Fitting a two-helix binder to a Porphyromonas polyketide cyclase family protein

A proline sits partway along one of the target's helices, its ring offering a small nonpolar ledge near two methionines. The target is a Porphyromonas protein annotated as a polyketide cyclase / dehydrase and lipid transport protein, possibly one domain of it, and the design was a 68-residue minibinder. Every structure and binding outcome here was computed, and none was measured in an experiment.

Target sequence: MKVSSTPREIKAPIALVFAKVSNFENLRPLAEKGAVGGVSIVVQNRDTCFLETSIVGNIELTIVQREEPTLVSVSPKGAPVNGSLSLILTPLSEETTSLTLTLEADVPIFAKAMVAKPMSEGVEKVAELLSSISFN

Starting binder: SDEFLDILDSLFKDRVKMVIERVKKFFDDDGDDDDDDDDDEEERLRTRVLKYFEPFFAVVRAIIAMAQ

Predicted starting complex, target first:
């Protein structure tokens, strides 16, 4: 299953956007404060962090692809379904960036009919949410 | 500073609920009886759906936290 958002505009230079979203060390100040929105986070290095969740438990997240400044891909390890979320960045101008989110997940073909639309709509809403963050 | 994560939490709950309802409708075609569903079976469905969504929700949460 592969679902993508429409392109969304971020009012920030591509280098700044990439630097912010490509390095789990950026989470370390928040992780040291105890939680990010009530969720415990442990940062191992720039490529790896761990989040505590209620059903699956401790989830390892890995940046599995980093192509500066245009691509960041993150995969959860040990998940029931193999997959990744990719941020695709394109410069629109010196001060603006286009963001597209792509979710890939190896779901059984019969489950695809039940989850594809909810996930596609979710990915679109996440892209909209990301584009509303002030990166500057 | 937590406003984006609160929005994300609401989005996650909504997406999980939507999937649960679609799965229930898919398997409800066999029943003419308006029987009470087994509460244990519905809880197992909810847990299974959450198992699939939590890893991707964790990915999104980490990305939004980095961006802030």
């Amino acid at each position: 299953m592969k679902v993508s958002s429409t392109p969304r505009e971020i009012k920030a230079p591509i280098a700044l956007v990439f630097a912010k979203v490509s390095n789990f060390e950026n989470l370390r100040p928040l992780a040291e404060k105890g939680a990010v929105g009530g969720v415990s986070i442990v940062v191992q290095n720039r490529d790896t962090c761990f989040l505590e969740t209620s059903i699956v438990g401790n989830i390892e997240l890995t940046i599995v692809q980093r192509e500066e400044p245009t691509l960041v891909s993150v995969s959860p390890k040990g998940a029931p379904v193999n997959g990744s979320l990719s941020l695709i960045l394109t410069p629109l101008s010196e001060e603006t960036t286009s963001l597209t989110l792509t979710l890939e997940a190896d779901v059984p073909i019969f489950a695809k009919a039940m989850v594809a639309k909810p996930m596609s709509e979710g990915v679109e809403k996440v892209a909209e949410l990301l584009s509303s963050i002030s990166f500057n | 500073s937590d406003e984006f994560l609160d929005i994300l939490d609401s989005l996650f709950k909504d997406r999980v609920k939507m999937v649960i309802e679609r799965v229930k409708k898919f398997f409800d075609d066999d029943g003419d009886d308006d029987d009470d569903d087994d509460d244990d079976e519905e809880e197992r469905l909810r847990t299974r759906v959450l198992k699939y969504f939590e890893p991707f929700f964790a990915v999104v949460r980490a990305i939004i936290a980095m961006a802030q």

In the starting model, the binder's first helix ran along the target helix carrying that proline, Pro118. Its second helix lay against the target's strands and loops. A script chose the substitutions, all in the binder, and each trial was built on the running best and compared with it.

The first trial was p.Leu11Trp + p.Arg15Ile + p.Ala65Leu. Leu11 had touched the target's Lys125, Arg15 had made a salt bridge to its Glu121 and a hydrogen bond to its Pro118 backbone, and Ala65 had only grazed it. The complex was predicted to form as readily as before, so the starting design stayed. Trp11 reached the target's Gly122, Lys125 and Val126, Leu65 met its Leu30, and Ile15 made little contact. Gains and losses may have cancelled.

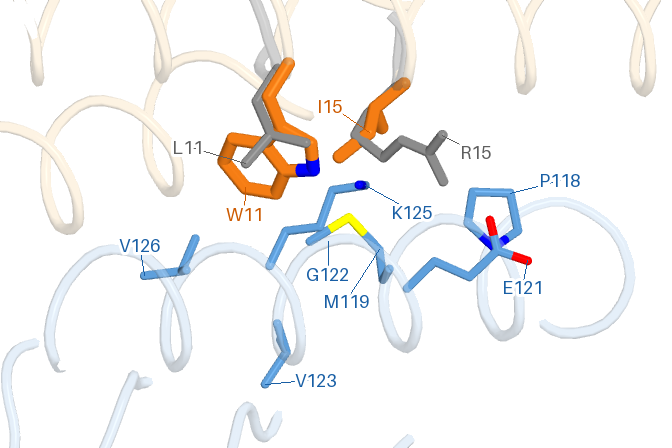
The p.Arg15Ile and p.Leu11Trp sites near the target's Pro118, Glu121 and Lys125, with old side chains gray, new ones orange and target residues blue. Dashes in these pictures mark polar contacts in a single prediction; the text goes by what most predictions agree on, which may be fewer bonds.

The second trial took p.Arg15Ile alone. Besides its polar bonds, Arg15 had rested on the target's Gly122, close to the positive Lys125. The models rated this a likely improvement, and it became the running best. Ile15 settled on Gly122, while the binder's Leu8 gained the target's Leu129. Glycine leaves room for a nonpolar neighbor, and filling it without a repelling charge may have been worth more than the salt bridge.

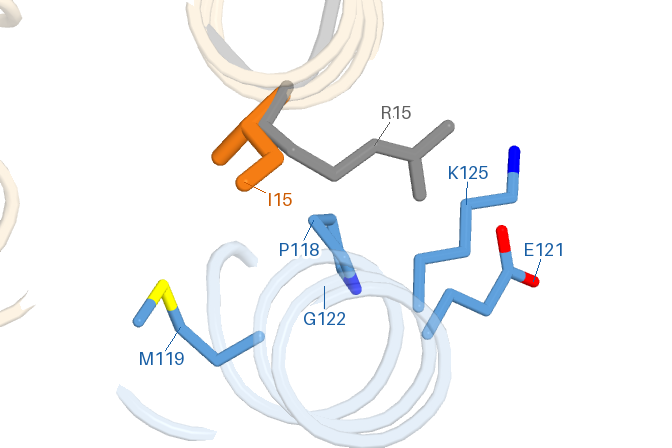
The p.Arg15Ile site beside the target's Glu121, Gly122 and Lys125.

Next came p.Leu11Ser + p.Tyr52Asn + p.Phe56Tyr. On the target, Leu11 had touched Lys125, Tyr52 had covered Pro80 and Val81, and Phe56 had met Leu85, Leu103 and Met119. Carrying these, the binder was unchanged in predicted binding and was not kept. Ser11 and Asn52 hardly reached their partners, but Tyr56 hydrogen-bonded to the target backbone at Val81 and Gly83, perhaps making up for the lost packing.

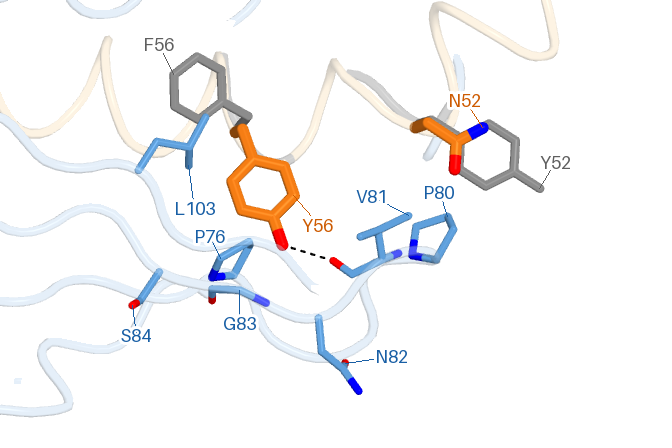
The p.Phe56Tyr and p.Tyr52Asn sites near the target's Pro80, Val81, Gly83 and Leu103.

The fourth trial, p.Lys51Ser, replaced a lysine that only brushed the target's Ile55, Val56 and Pro80. One would have expected the variant to bind just as tightly, and the running best stood. Serine brushed the same residues, suggesting that little depended on this side chain.

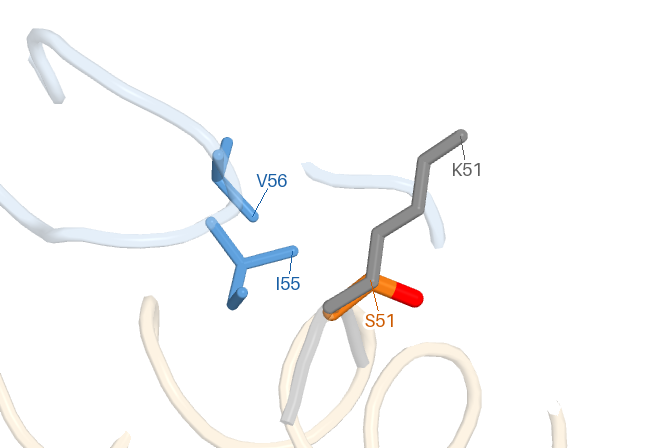
The p.Lys51Ser site beside the target's Ile55 and Val56.

The fifth trial combined p.Val19Thr + p.Leu50Gln + p.Phe56Arg. Val19 had rested on the target's Pro118, Leu50 on its Ile55, and Phe56 among its Leu85, Leu103 and Met119. With these in the binder, predicted affinity rose, and all three were carried forward. Thr19 and Gln50 kept the old partners, while Arg56 lay against Leu103 and hydrogen-bonded to the target's Val81 backbone. Arginine's long stem and polar tip plausibly suited this mixed surface, but no one substitution could be credited.

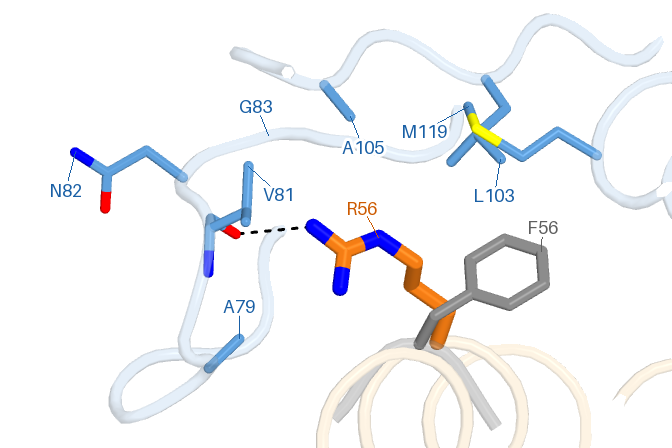
The p.Phe56Arg site among the target's Val81, Leu103 and Met119.

In the sixth trial, p.Arg22Glu + p.Arg48Glu + p.Ala62Ile, Arg22 had hydrogen-bonded to the target backbone at Ala113 and Met114, near the like charge of Lys117. Arg48 had lacked a steady partner, and Ala62 had made only glancing contact. The modelled complex formed about as readily, and the variant was set aside. Glu22 lost those bonds but lay on the target's Met114 and Pro118, Glu48 stayed free, and Ile62 reached its Phe24, Leu27, Leu51 and Leu61. Added packing and relief from repulsion may have offset the missing bonds.

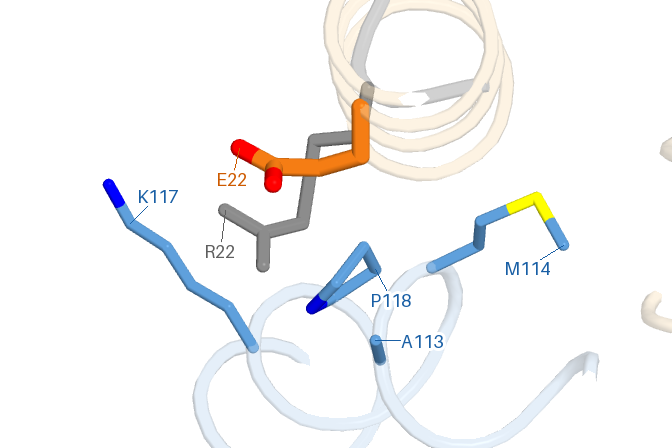
The p.Arg22Glu site beside the target's Ala113, Met114, Lys117 and Pro118.

The seventh trial was p.Arg22Glu + p.Val23Ser + p.Glu54Leu. Arg22 had held the same backbone bonds, Val23 had touched the target's Met114, and Glu54 had hydrogen-bonded to its Thr53 and Ser54 and to the backbone from Ser54 to Val56. This was a predicted setback and was dropped. Glu22 and Ser23 both touched Met114, while Leu54 merely leaned on the target's Ile55 and Val56. Since Glu22 had been tolerated in other company, losing the loop's hydrogen bonds seemed the likeliest cause.

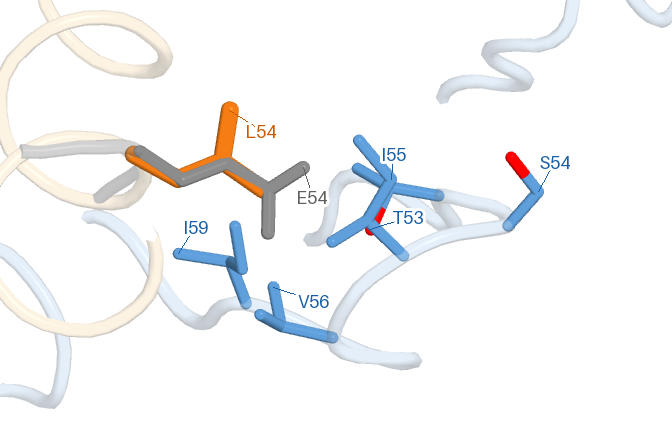
The p.Glu54Leu site at the target loop from Thr53 to Val56.

The eighth trial, p.Phe4Ala, removed a ring that had covered the target's Leu129, Ser132 and Ile133. The binder was level with the running best in computed binding and did not replace it. Ala4 only skimmed Leu129, so this patch near the binder's tip apparently contributed less than its contacts suggested.

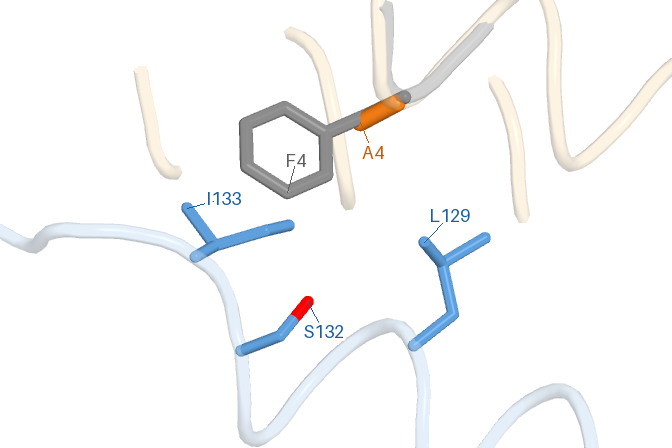
The p.Phe4Ala site near the target's Leu129, Ser132 and Ile133.

The ninth trial brought p.Leu8Lys + p.Ala62Pro + p.Ile63Met. Leu8 had touched the target's Leu129, Ala62 had grazed its Phe24, Leu27 and Leu61, and Ile63 had nestled against its Val21, Leu87 and Leu130. The variant was expected to bind far more weakly and was discarded. None of the new residues held a steady contact. Proline cannot donate a helical backbone hydrogen bond and may have distorted the second helix, though the other substitutions could share the blame.

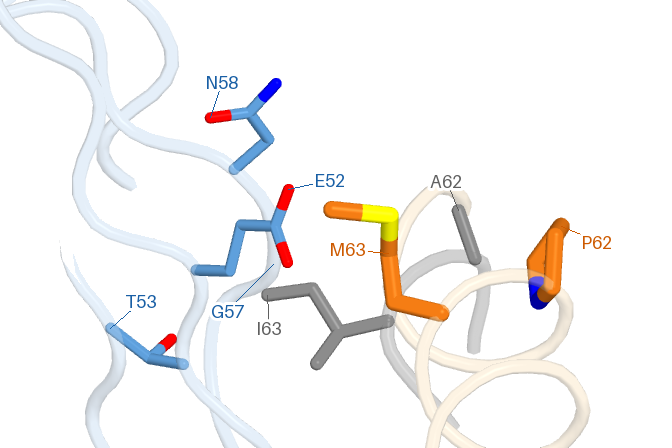
The p.Ile63Met and p.Ala62Pro sites near the target's Glu52, Thr53, Gly57 and Asn58, with the earlier binder laid onto the variant's pose.

The tenth trial was p.Arg56Glu + p.Ile64Leu + p.Met66Phe. On the target, Arg56 had engaged Val81 and Leu103, Ile64 had touched Leu129 and Ile133, and Met66 had fitted among Val21, Asn23, Phe24, Asn26 and Leu27. Predicted affinity fell sharply, and the running best remained. The binder could not be placed reliably, leaving no contacts to interpret. A rigid ring replacing flexible methionine, or an acid near backbone carbonyls, might have been responsible.

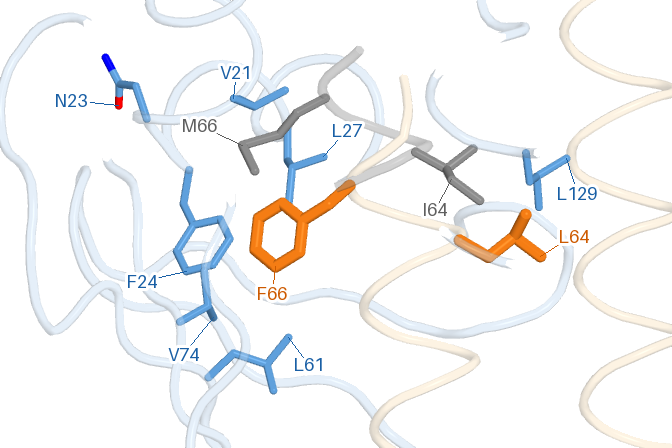
The p.Met66Phe and p.Ile64Leu sites near the target's Val21, Phe24, Leu27 and Leu129, with the variant laid onto the earlier pose.

In the eleventh trial, p.Arg22Leu + p.Gln50Leu + p.Ala67Tyr, Arg22 had bonded to the target's Ala113 and Met114 backbone, Gln50 had touched its Ile55, and Ala67 had sat against its Ile133 and Phe135. The complex was computed to form far less readily, and the variant was abandoned. Again no trustworthy arrangement emerged. Earlier designs had accommodated Leu50 and the loss of Arg22, making the bulky Tyr67 a reasonable but unproven suspect.

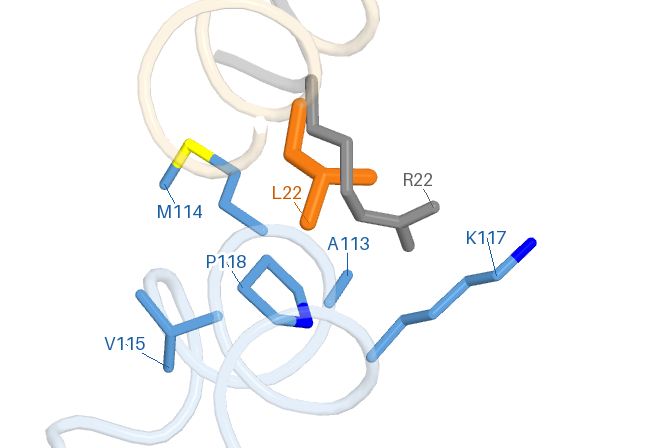
The p.Arg22Leu site near the target's Ala113, Met114 and Pro118, with the variant laid onto the earlier pose.

The twelfth trial, p.Val59Ile, altered a valine resting on the target's Val74, Pro76 and Leu85. By prediction it was a wash, and it was not adopted. Isoleucine kept those partners and added the target's Leu61, so there seemed to be room for another methylene but little reward.

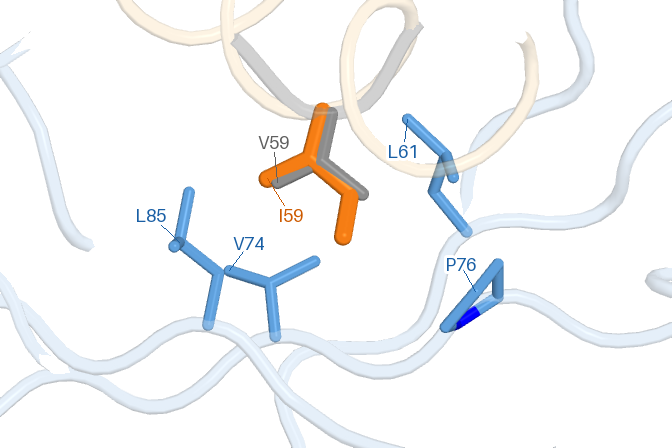
The p.Val59Ile site among the target's Leu61, Val74, Pro76 and Leu85.

The thirteenth trial, p.Arg56Gln, changed the residue bonded to the target's Val81 backbone and lying on its Leu103. The binder's modelled binding was unchanged, and arginine stayed. Gln56 touched the target's Pro76 and Leu103 without the hydrogen bond, suggesting that neither that bond nor a positive charge was essential.

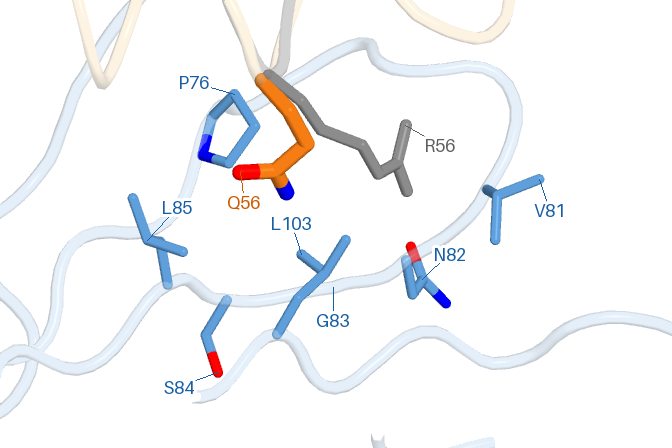
The p.Arg56Gln site near the target's Pro76, Val81 and Leu103.

The fourteenth trial made p.Leu11Trp alone, where leucine had touched the target's Lys125. One would have expected this variant to bind much more weakly, and it was rejected. Trp11 lay on the target's Lys125 and Leu129, the binder's Ile7 lost Leu129, and its Arg61 lost a hydrogen bond to the target's Gly37 backbone. The large ring may have nudged the binder out of position. It had appeared without net cost in the first trial, so its effect probably depended on the surrounding sequence.

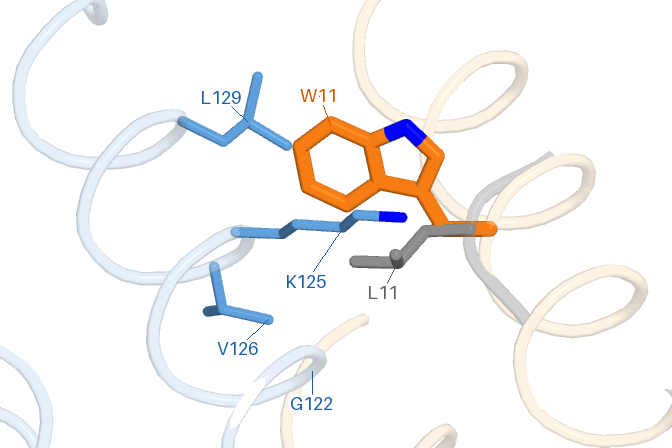
The p.Leu11Trp site beside the target's Lys125, Val126 and Leu129.

The fifteenth trial was p.Ile7Trp + p.Leu11Glu + p.Val60Ile, at residues that had touched the target's Leu129, Lys125 and Val126, respectively. Predicted affinity fell, and the running best held. Trp7 spanned Lys125 and Leu129, Glu11 formed a salt bridge with Lys125, and Ile60 kept Val126. The binder's Arg61 again lost the target's Gly37, hinting that added bulk had shifted the fit by more than a salt bridge could repay.

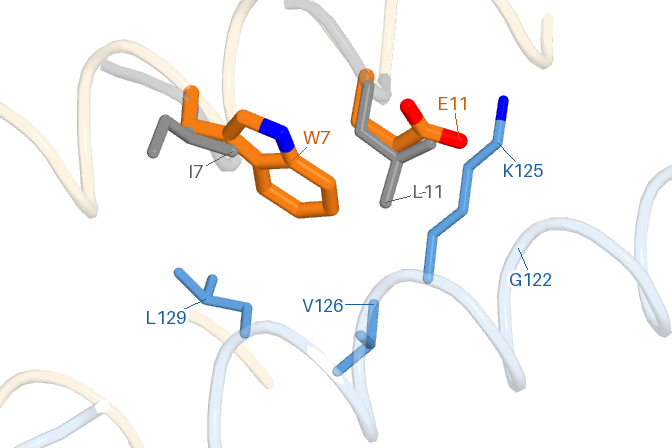
The p.Ile7Trp and p.Leu11Glu sites near the target's Lys125 and Leu129.

The sixteenth trial joined p.Ile15Phe + p.Glu54Ala + p.Ala67Val. On the target, Ile15 had touched Pro118 and Gly122, Glu54 had bonded to the Thr53 to Val56 loop, and Ala67 had met Ile133 and Phe135. The complex was predicted to form less readily, and nothing was kept. Phe15 lay on the target's Pro118 and Met119, Val67 kept its partners, and Ala54 touched only Val56. As with Leu54, the loop bonds vanished and neighboring binder residues slipped off the target's Ile55, again implicating the glutamate without isolating it.

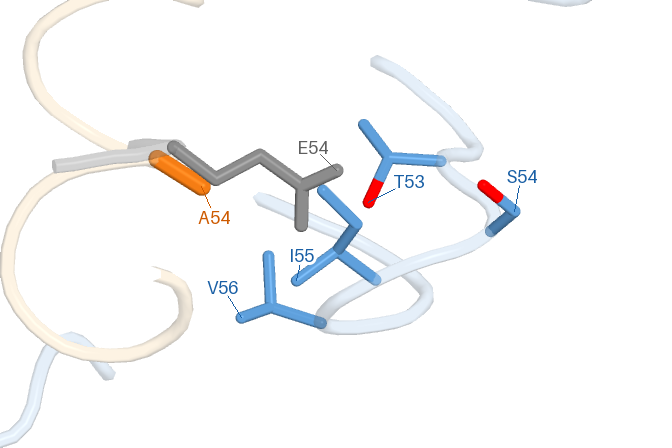
The p.Glu54Ala site beside the target's Thr53, Ser54, Ile55 and Val56.

The seventeenth trial was p.Leu8Phe + p.Leu11Ile + p.Lys51Ser. Leu8 had touched the target's Leu129, Leu11 its Lys125, and Lys51 its Ile55 and Val56. The models made this a likely wash, and it was passed over. Phe8 moved to the target's Val126, Ile11 spread across Lys125, Val126 and Leu129, and Ser51 made only faint contact. Losses at the target's Ala79 and Val81 may have balanced the gains.

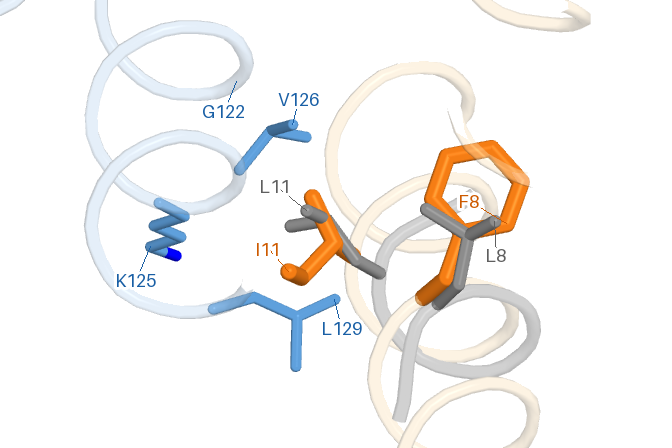
The p.Leu11Ile and p.Leu8Phe sites near the target's Lys125, Val126 and Leu129.

The eighteenth trial was p.Ile7Arg + p.Leu11Ile + p.Phe26Lys, where Ile7 had met the target's Leu129, Leu11 its Lys125, and Phe26 its Ala113 and Met114. The binder was unchanged in predicted binding, so the running best stayed. Arg7 kept Leu129, Lys26 kept Met114, and Ile11 again spread along the target helix. The long stems of the charged residues probably stood in for the nonpolar side chains.

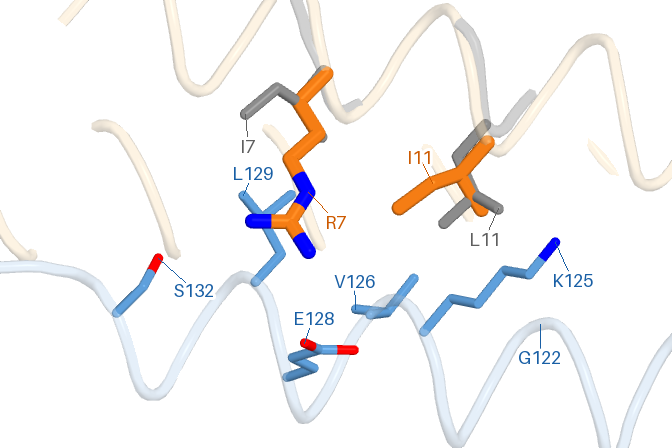
The p.Leu11Ile and p.Ile7Arg sites near the target's Lys125, Glu128 and Leu129.

The best design overall came from the fifth trial and carried p.Arg15Ile + p.Val19Thr + p.Leu50Gln + p.Phe56Arg. It was predicted to bind better than the start, with a confidently modelled interface.

Final binder: SDEFLDILDSLFKDIVKMTIERVKKFFDDDGDDDDDDDDDEEERLRTRVQKYFEPRFAVVRAIIAMAQ

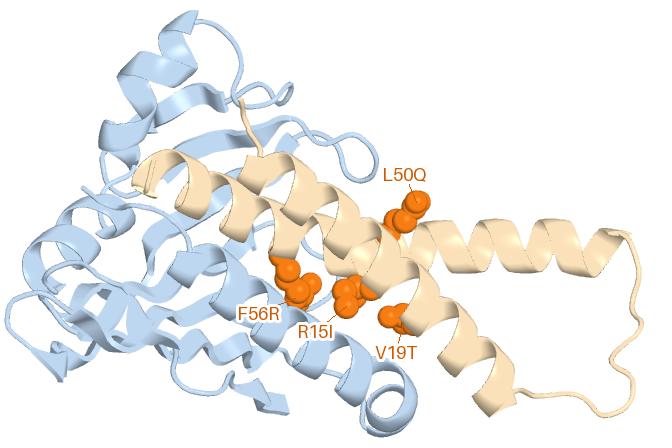
The whole final complex, with the target pale blue, the binder pale orange and side chains that differ from the start as orange spheres.

For this target, the predictions favored a nonpolar core held by a few polar anchors. On the binder's first helix, isoleucine beat arginine at position 15, over the target's Gly122, the only gain traced to a single substitution. Position 11 suited leucine or isoleucine, while Phe4 was dispensable. On the second helix, the models favored keeping Glu54 against the target's Thr53 to Val56 loop and Arg61 bonded to its Gly37. Position 56 accepted arginine or glutamine against the target's Leu103, and position 59 took valine or isoleucine. Ile63, Ile64, Met66 and a small residue at 67 completed the nonpolar face, though they were changed only in combinations.

The predictions argued most directly against tryptophan at binder position 11. Less certainly, they disfavored nonpolar replacements for Glu54, glutamate at 56, proline at 62 and aromatic rings at 7, 66 or 67. Extra contacts alone often brought no predicted gain, and the favored designs were those that left the binder's anchors in place.